Biochemist: The target is ribonuclease VapC from Actinomycetota, possibly one domain of it, and the surface in question is a mostly greasy helix with acidic residues near its edges. A nanobody covers it. VapC proteins are typically the toxin half of a toxin-antitoxin pair.
Target sequence: MLVVDASVVIGAITTSAHPVTELLAGDDDLHAPHLLDVEVDSALARLERHAVLEPGVVEAARVLFSVLPIERHAHASIADRAWEIRNNLSTYDASYVALAEALGAALVTSDRRLAEAPGNHADVVLVTA
Starting nanobody sequence: QVQLVETGGGLVQPGGSLRLSCTASGFISPHSIITWYRQAPGKQRELVAVIPMRPPVENYTDSVRGRFTISRDNTKNMVYLQMNSLKPEDTAVYYCNVIGGDSWGQGTQVTVSS

Predicted complex (target, then binder):
Amino acid sequence: MLVVDASVVIGAITTSAHPVTELLAGDDDLHAPHLLDVEVDSALARLERHAVLEPGVVEAARVLFSVLPIERHAHASIADRAWEIRNNLSTYDASYVALAEALGAALVTSDRRLAEAPGNHADVVLVTA
Amino acid sequence: QVQLVETGGGLVQPGGSLRLSCTASGFISPHSIITWYRQAPGKQRELVAVIPMRPPVENYTDSVRGRFTISRDNTKNMVYLQMNSLKPEDTAVYYCNVIGGDSWGQGTQVTVSS
Repeated sequence: MLVVDASVVIGAITTSAHPVTELLAGDDDLHAPHLLDVEVDSALARLERHAVLEPGVVEAARVLFSVLPIERHAHASIADRAWEIRNNLSTYDASYVALAEALGAALVTSDRRLAEAPGNHADVVLVTA
Repeated sequence: QVQLVETGGGLVQPGGSLRLSCTASGFISPHSIITWYRQAPGKQRELVAVIPMRPPVENYTDSVRGRFTISRDNTKNMVYLQMNSLKPEDTAVYYCNVIGGDSWGQGTQVTVSS
């Protein structure tokens, strides 16, 4: 059972050889807050607007994302815990940490800042390129 | 390690149809997601269609949406790509793979020409 954040998902859907792609192909059930959907679209839109990714790559990424077997969780289920840690993490990062704590799951991220943040009780796994 | 073999390519006139098959020779995880890609000469490989094992809620890139249908038969370990209303720009070598797989088959050539 793994919680995945937007950094991991973006890597997996935009780069065919990304190290996290092997984790997504594994037997672990994948989880994320519904926030993931907004963050992925926001990141892809920004990358396209700034010409970092071609529109065809962005389209393919959105198609791949639409079929990833990631179970979504309502923010209300984790909102109080995310609020408690709001001063140690961004509100976005706090949602992923709170979900990982609630599920007793590891949080997989490629964001070193999140992996090293104090005050969370989740088991955080950093995946780097 | 799963090996995937593509078959069913051929020469067809514009407006015609072809059905491609993707056969797996090994164990496929119940979490596997099967993709079809295509590569025209001098171009990069591009995504065409994708289908998860469960639930089989498939998706497509816009260039083929409404013309191509991906499907799978889990009892036969097979995935299909039904291609209708074919256009010259669909000419390419077609490949299937699993997400996370870095081993590509030889593909199957589709040529749309009058």
Where do the two meet?

Structural biologist: Numbering simply runs along each chain. The nanobody's Ile33, Leu47, Val50 and Pro52 rest on a nonpolar strip of the target: Ala60, Val63, Leu64, Val67 and Leu68. Asn59 touches Val63 and hydrogen-bonds to Ser66, while Thr61 and Asp62 sit by the target's Glu59. His31 lies against the target's Asp27. The structures, and the direction of every change in binding, are computed; no experiment has confirmed them.

Biochemist: Round one is S29D, T35S and P52W. In CDR1, Ser29 has no steady contact and Thr35 grazes the target's Leu64; in CDR2, Pro52 rests on Val67. How would you describe the impact on binding?

Structural biologist: Negligible, most likely, so the parent sequence stays. The nanobody settles in a different pose, where Trp52 reaches the target's Ala12, Thr21, Leu64 and Leu68, Asp29 meets Ala17, and Ser35 grazes Ala60. The large aromatic ring finds nonpolar neighbors, but perhaps only by giving up the original fit.

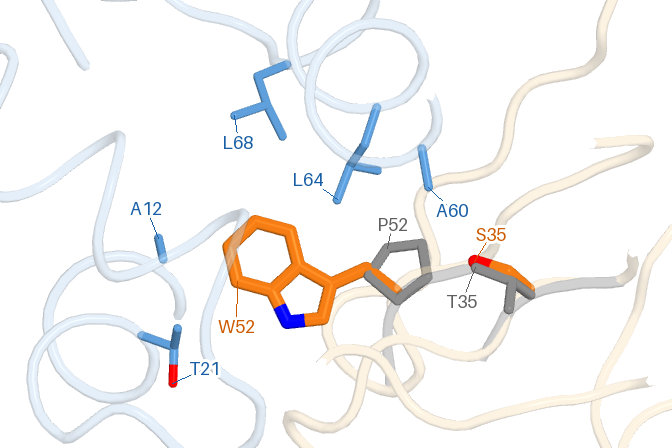
P52W and T35S, with the old side chains in gray, the new ones in orange and target residues including Ala12, Thr21, Leu64 and Leu68 in blue. These views use one predicted model apiece and draw its polar contacts as dashes; the description keeps to bonds found in a majority of the models.

Biochemist: Next, V57L alone. Val57, in CDR2, just brushes the target's Val67. Gain, loss or neutral?

Structural biologist: Neutral, by prediction, and the parent sequence is unchanged. Leu57 brushes Val67 just as valine does. One nonpolar side chain replaces another at the rim, so little should change.

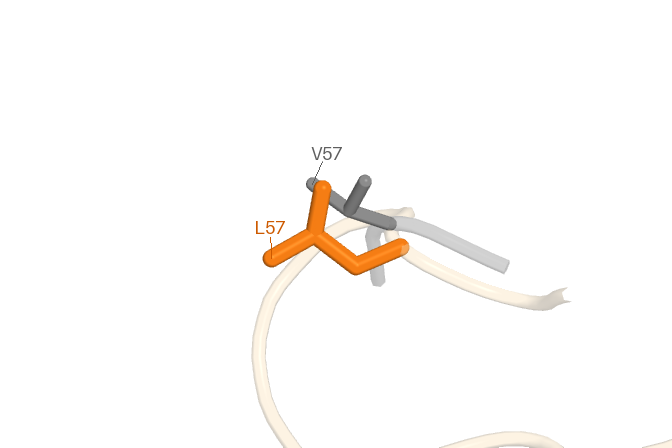
V57L, with no target residue close enough to be drawn.

Biochemist: Round three combines V50L, N59Q and G100H. Val50 rests on the target's Val67, Asn59 touches Val63 and hydrogen-bonds to Ser66, and Gly100, in CDR3, skims Thr21. Does this variant outperform the parent sequence?

Structural biologist: No, it is predicted to underperform by a wide margin, and the parent sequence stays. The model can't place the variant reliably, so there are no new contacts to interpret, and the three substitutions can't be told apart.

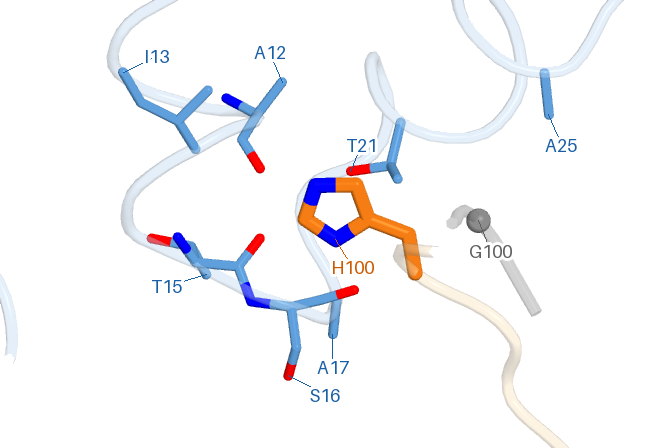
G100H laid onto the earlier design's pose, near target residues including Ala12, Ile13, Thr21 and Ala25.

Biochemist: I99W comes alone. Ile99, in CDR3, only grazes the target's Thr21 and Leu64. What is the impact on binding?

Structural biologist: Positive, most likely, and I99W is carried forward. Trp99 now rests on the target's Ala12, Thr21, Leu24, Ala25, Leu64 and Leu68, though Leu47 lets go of Leu64. The likely reason is size: a broad aromatic side chain covers a nonpolar patch that isoleucine hardly reached.

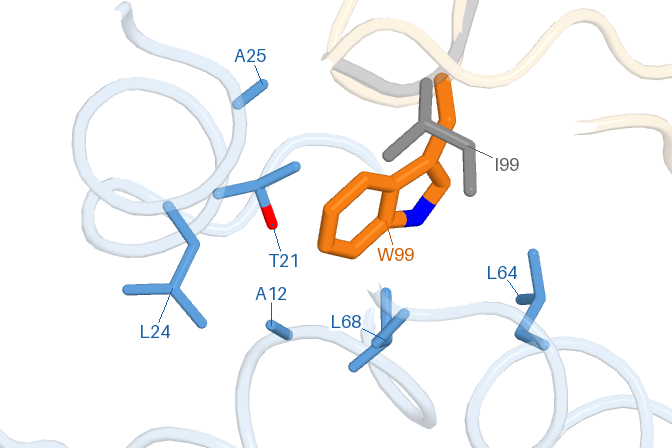
I99W beside the target's Ala12, Thr21, Leu24, Ala25, Leu64 and Leu68.

Biochemist: On that new parent sequence, take V50I, E58Y and G100P. Val50 rests on the target's Val63 and Val67, Glu58 grazes Val67, and Gly100 grazes Thr21. How would you label it?

Structural biologist: A loss, and a large one, by prediction; the parent sequence stays. Ile50 adds Leu64 to its contacts and Pro100 rests on Thr21 and Ala25, while Tyr58 touches nothing steadily and Trp99 loses Leu24. Those changes don't account for so large a drop, and no single substitution can be blamed.

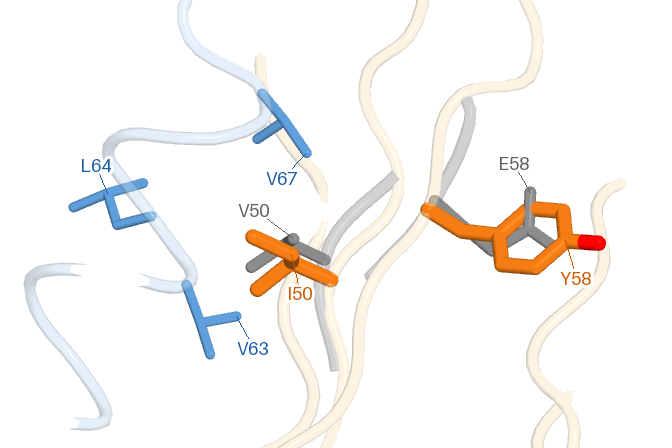
V50I and E58Y near the target's Val63, Leu64 and Val67.

Biochemist: H31K, by itself. The His31 side chain hydrogen-bonds to the backbone of the target's Asp27 and lies against that residue. Does lysine outperform the parent sequence?

Structural biologist: No, the two are predicted to perform alike, so histidine stays. Lys31 keeps the Asp27 contacts and adds a hydrogen bond to the backbone of Asp28. A positive charge suits this acidic loop, but histidine already seems to serve about as well.

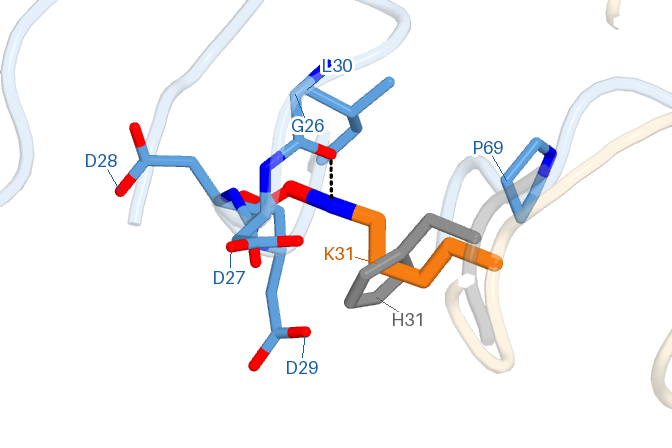
H31K at the target loop containing Asp27, Asp28, Asp29 and Pro69.

Biochemist: Now S29Q, V50I and G100A together. Ser29 hydrogen-bonds to the target's Asp27, Val50 touches Val63 and Val67, and Gly100 skims Thr21. What is the impact?

Structural biologist: Negative, most likely, and the parent sequence stays. Gln29 has no steady contact, Ile50 exchanges Val63 for Leu64, and Ala100 settles on Thr21. Losing the polar contact with Asp27 may contribute, but the three changes aren't separated.

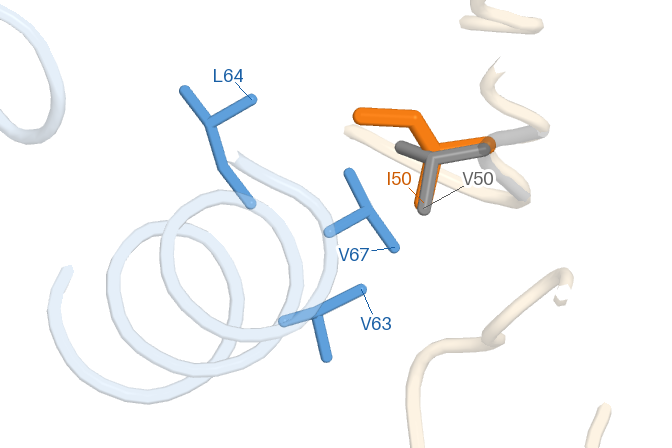
V50I near the target's Val63, Leu64 and Val67.

Biochemist: I33V, P52Q and V57I follow. Ile33 rests on the target's Val67 and Leu68, Pro52 on Val67, and Val57 only brushes Val67. Gain, loss or neutral?

Structural biologist: A gain, by prediction, and all three are carried forward. Val33 keeps Val67 but drops Leu68, Gln52 moves to Pro69, and Ile57 brushes Ser66 as well as Val67. His31 also comes away from Asp27. The contacts don't show why this is better, and the credit belongs to the set.

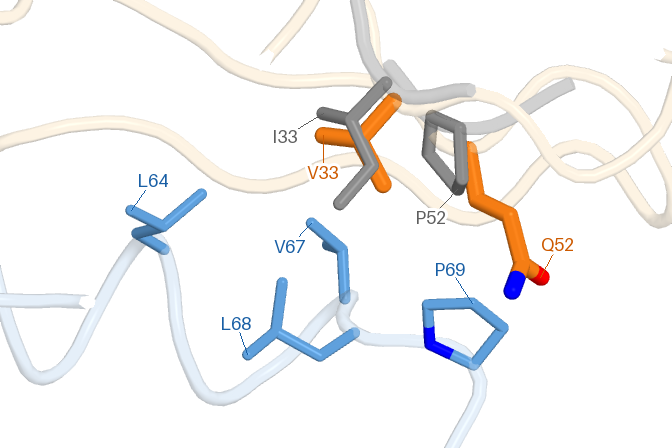
I33V and P52Q near the target's Leu64, Val67, Leu68 and Pro69.

Biochemist: I34M is a single substitution in CDR1, where Ile34 has no steady contact with the target. Does it outperform the parent sequence?

Structural biologist: No, they are predicted to perform alike, and Ile34 stays. Met34 doesn't reach the target either. Swapping one nonpolar side chain for another away from the interface would be expected to matter little.

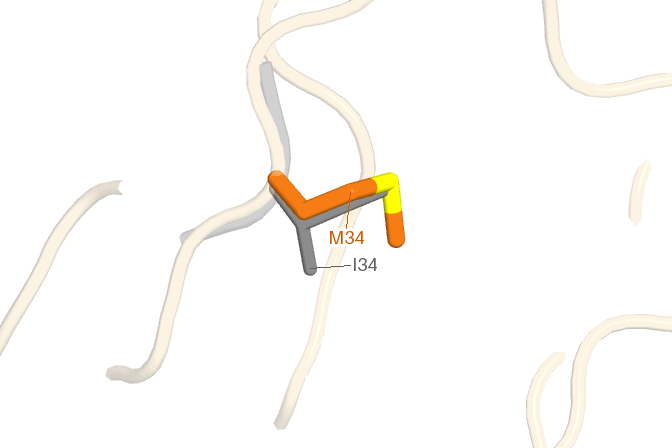
I34M, with no target residue close enough to be drawn.

Biochemist: Then H31K returns, joined by R54S and E58T. His31 now lies against the target's Asp28, Arg54 touches nothing steadily, and Glu58 grazes Val67. How does this affect binding?

Structural biologist: Positively, most likely, and all three are carried forward. The Lys31 side chain hydrogen-bonds to the backbone of Asp28 and rests on Asp28 and Pro69. Ser54 still has no steady contact, and Thr58 grazes Val67 as before. Lysine's charge fits the acidic loop, but H31K alone was neutral on an earlier parent sequence, so the gain can't be assigned to it.

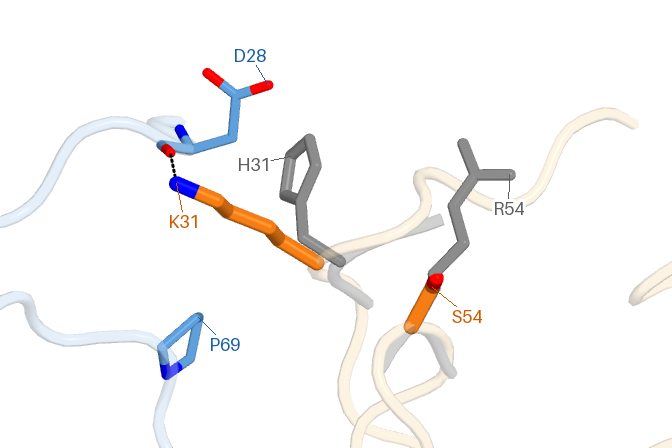
H31K and R54S near the target's Asp28 and Pro69.

Biochemist: V50F, I57W and G100I bring in bulk. Val50 touches the target's Val63, Leu64 and Val67, Ile57 rests on Val67, and Gly100 grazes Thr21, Glu22 and Ala25. Your label?

Structural biologist: A loss, predicted to be large, so the parent sequence stays. Phe50 and Trp57 keep their predecessors' contacts, but the whole pose shifts. Ile100 now touches the target's Ile13, Thr14, Val57, Ala60, Ala61 and Leu64, with a backbone-to-backbone hydrogen bond to Ile13. The added bulk may disturb the earlier fit, though which residue is responsible is unclear.

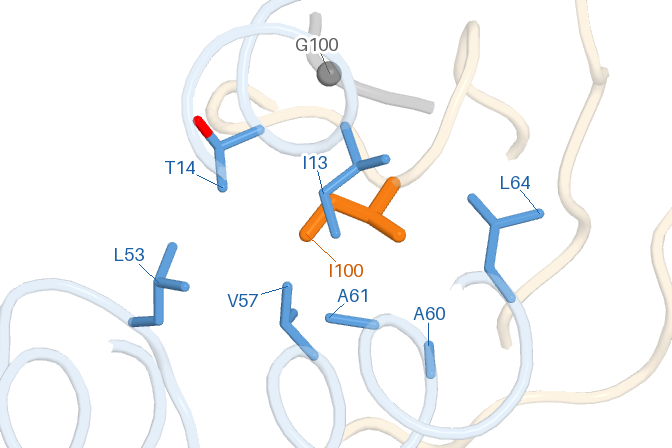
G100I, with the old binder laid onto the new pose, near target residues including Ile13, Thr14, Ala60 and Leu64.

Biochemist: N59Y tests one CDR2 position. Asn59 touches the target's Val63 and hydrogen-bonds to Ser66. Does tyrosine outperform it?

Structural biologist: No, it is predicted to underperform badly, and asparagine stays. The variant has no reliable pose, so its contacts can't be read. Tyrosine is much larger than asparagine and may not fit the same space.

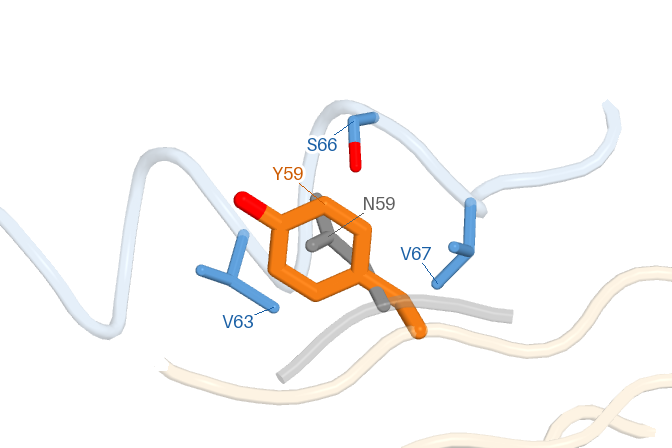
N59Y near the target's Val63, Ser66 and Val67.

Biochemist: V33G, also alone. Val33 rests on the target's Val67 and Leu68. What does glycine do to binding?

Structural biologist: The impact is negative, most likely, and large; valine stays. Gly33 has no steady contact. Lys31 gains a salt bridge with Asp29 but loses its hydrogen bond to Asp28 and its contact with Pro69, and Gln52 loses a hydrogen bond to the backbone of Val67. Glycine has no side chain to cover the nonpolar surface, which probably matters most.

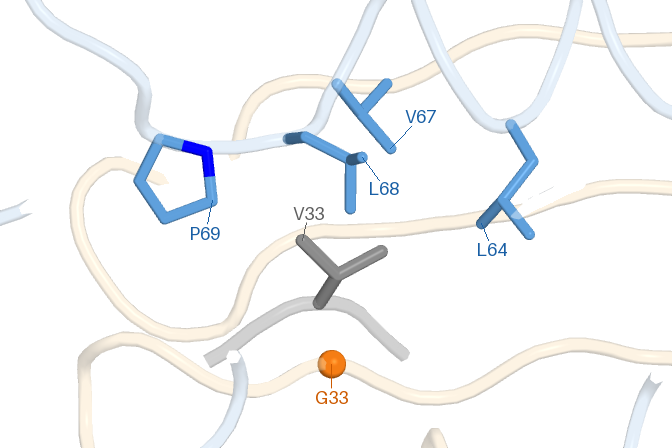
V33G near the target's Leu64, Val67, Leu68 and Pro69.

Biochemist: K31H, T35M and I57V come together. The Lys31 side chain hydrogen-bonds to the backbone of the target's Asp28 and rests on Asp28 and Pro69. Thr35 grazes Leu64, and Ile57 rests on Val67. Gain, loss or neutral?

Structural biologist: Neutral, by prediction, and the parent sequence is kept. His31 still rests on Asp28 and Pro69 but without the hydrogen bond, Met35 now settles on Leu64, and Val57 stays on Val67. Gln52 loses its hydrogen bond to Val67. Small gains and losses may cancel.

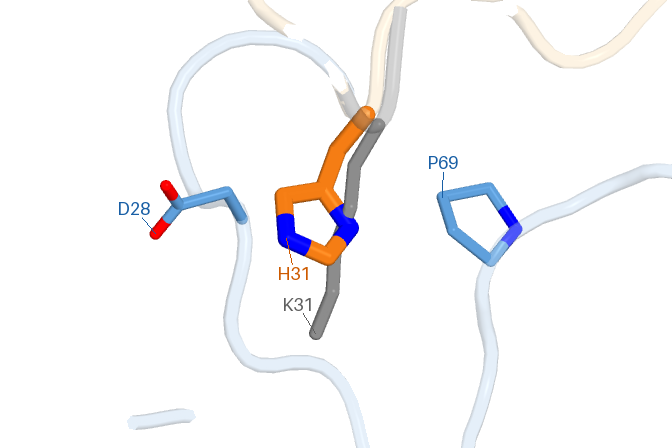
K31H near the target's Asp28 and Pro69.

Biochemist: Back to position 59 with N59K, a single change to the residue that touches the target's Val63 and hydrogen-bonds to Ser66. Does it outperform the parent sequence?

Structural biologist: No, it is predicted to underperform, so asparagine stays. Lys59 rests on Ser66 and Val67, but the hydrogen bond and the Val63 contact are gone. Val50 also loses Leu64, and Gln52 loses Pro69. A long, charged side chain seems a poor substitute for a compact polar one here.

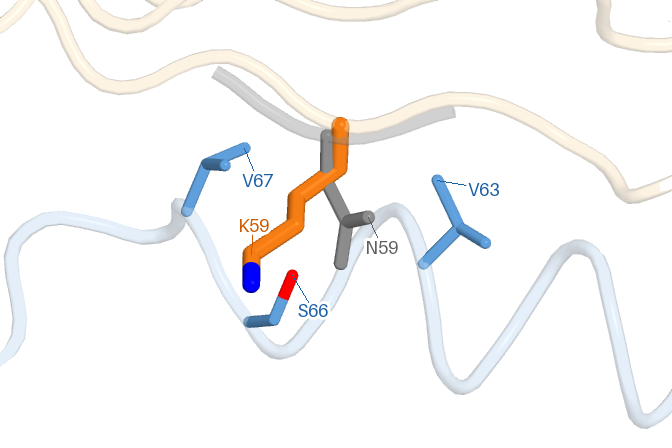
N59K near the target's Val63, Ser66 and Val67.

Biochemist: S29G, V33A and V50Y: Ser29 grazes the target's Asp28, Val33 rests on Val67 and Leu68, and Val50 touches Val63, Leu64 and Val67. What is the likely impact?

Structural biologist: Negative, most likely, and large; the parent sequence stays. No reliable pose emerges, so the contacts can't explain the result. Alanine offers less nonpolar surface than valine and tyrosine is far bulkier, but neither effect is isolated.

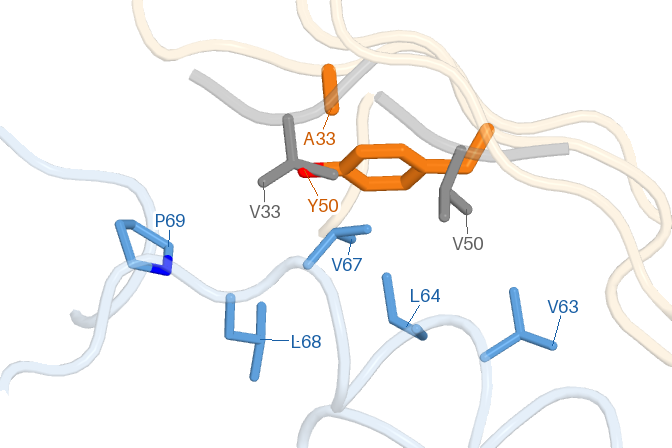
V50Y and V33A near the target's Val63, Leu64, Val67, Leu68 and Pro69.

Biochemist: S29K, T35Q and N59L: Ser29 grazes the target's Asp28, Thr35 grazes Leu64, and Asn59 has its usual contacts with Val63 and Ser66. How do you label this one?

Structural biologist: A loss, again predicted to be large, with the parent sequence kept. Lys29 forms a salt bridge with Asp28 and a hydrogen bond to the backbone of Ala25, and Gln35 still only grazes Leu64. Leu59 touches Val63, Ser66 and Val67 but can't make the side-chain hydrogen bond, which may contribute. Lys31 loses Asp28, Val50 loses Leu64, and Gln52 loses Pro69.

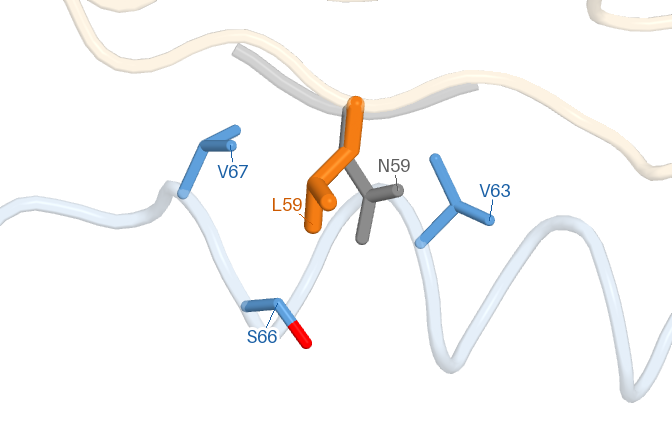
N59L near the target's Val63, Ser66 and Val67.

Biochemist: K31G, V33I and G100S: Lys31 has its contacts with the target's Asp28 and Pro69, Val33 rests on Val67 and Leu68, and Gly100 grazes Thr21, Glu22 and Ala25. Does the set outperform the parent sequence?

Structural biologist: No, it is predicted to underperform, and the parent sequence stands. Gly31 merely grazes Pro69, Ile33 keeps both of valine's contacts, and Ser100 rests on Thr21. Trp99 loses a hydrogen bond to the backbone of Ala12 and its contact with Ala25. Glycine can't cover Asp28 as lysine and histidine do, which may be part of the cause.

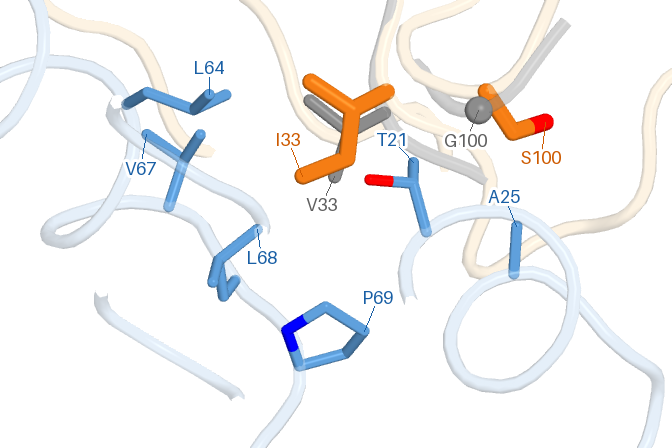
V33I and G100S near target residues including Thr21, Ala25, Val67 and Leu68.

Biochemist: Which sequence is best overall, then?

Structural biologist: The one set by H31K, R54S and E58T, on top of I99W and the trio I33V, P52Q and V57I. It is predicted to bind far better than the starting design.
Best nanobody sequence: QVQLVETGGGLVQPGGSLRLSCTASGFISPKSVITWYRQAPGKQRELVAVIQMSPPITNYTDSVRGRFTISRDNTKNMVYLQMNSLKPEDTAVYYCNVWGGDSWGQGTQVTVSS

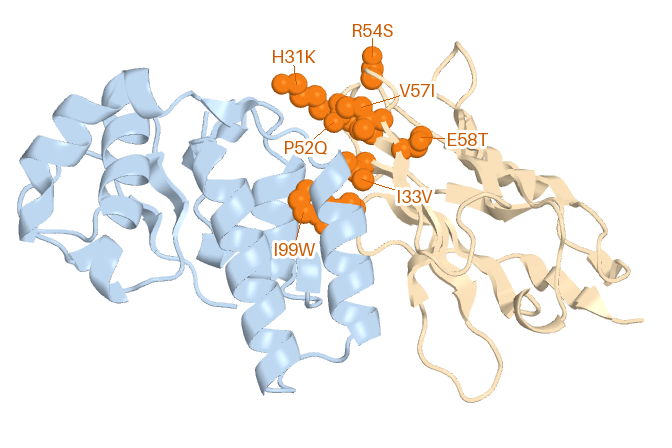
The whole complex, with the target in pale blue, the binder in pale orange and the side chains that differ from the start as orange spheres.

Biochemist: So what does this target want from a binder?

Structural biologist: The predictions favor a broad aromatic side chain at position 99, over the target's Thr21, Leu24, Ala25, Leu64 and Leu68; that gain was isolated. They favor asparagine at 59, beside Val63 and Ser66: tyrosine and lysine each lost alone, and glutamine and leucine lost in sets. Position 33 needs a nonpolar side chain over Val67 and Leu68, and glycine there is clearly disfavored.

Other lessons are less certain. Valine at 50 suits Val63, Leu64 and Val67, and every set that replaced it lost, though never in isolation. The same holds for glycine at 100. At 31, lysine or histidine can cover the acidic loop, while glycine appeared only in a losing set. Position 57 tolerates small nonpolar changes, and glutamine at 52 came in with a winning set. Leu47, Thr61 and Asp62 also touch the target but were never varied, so their importance is untested. Above all, avoid disturbing Asn59, stripping the side chain from 33, or assuming that more contacts mean better predicted binding.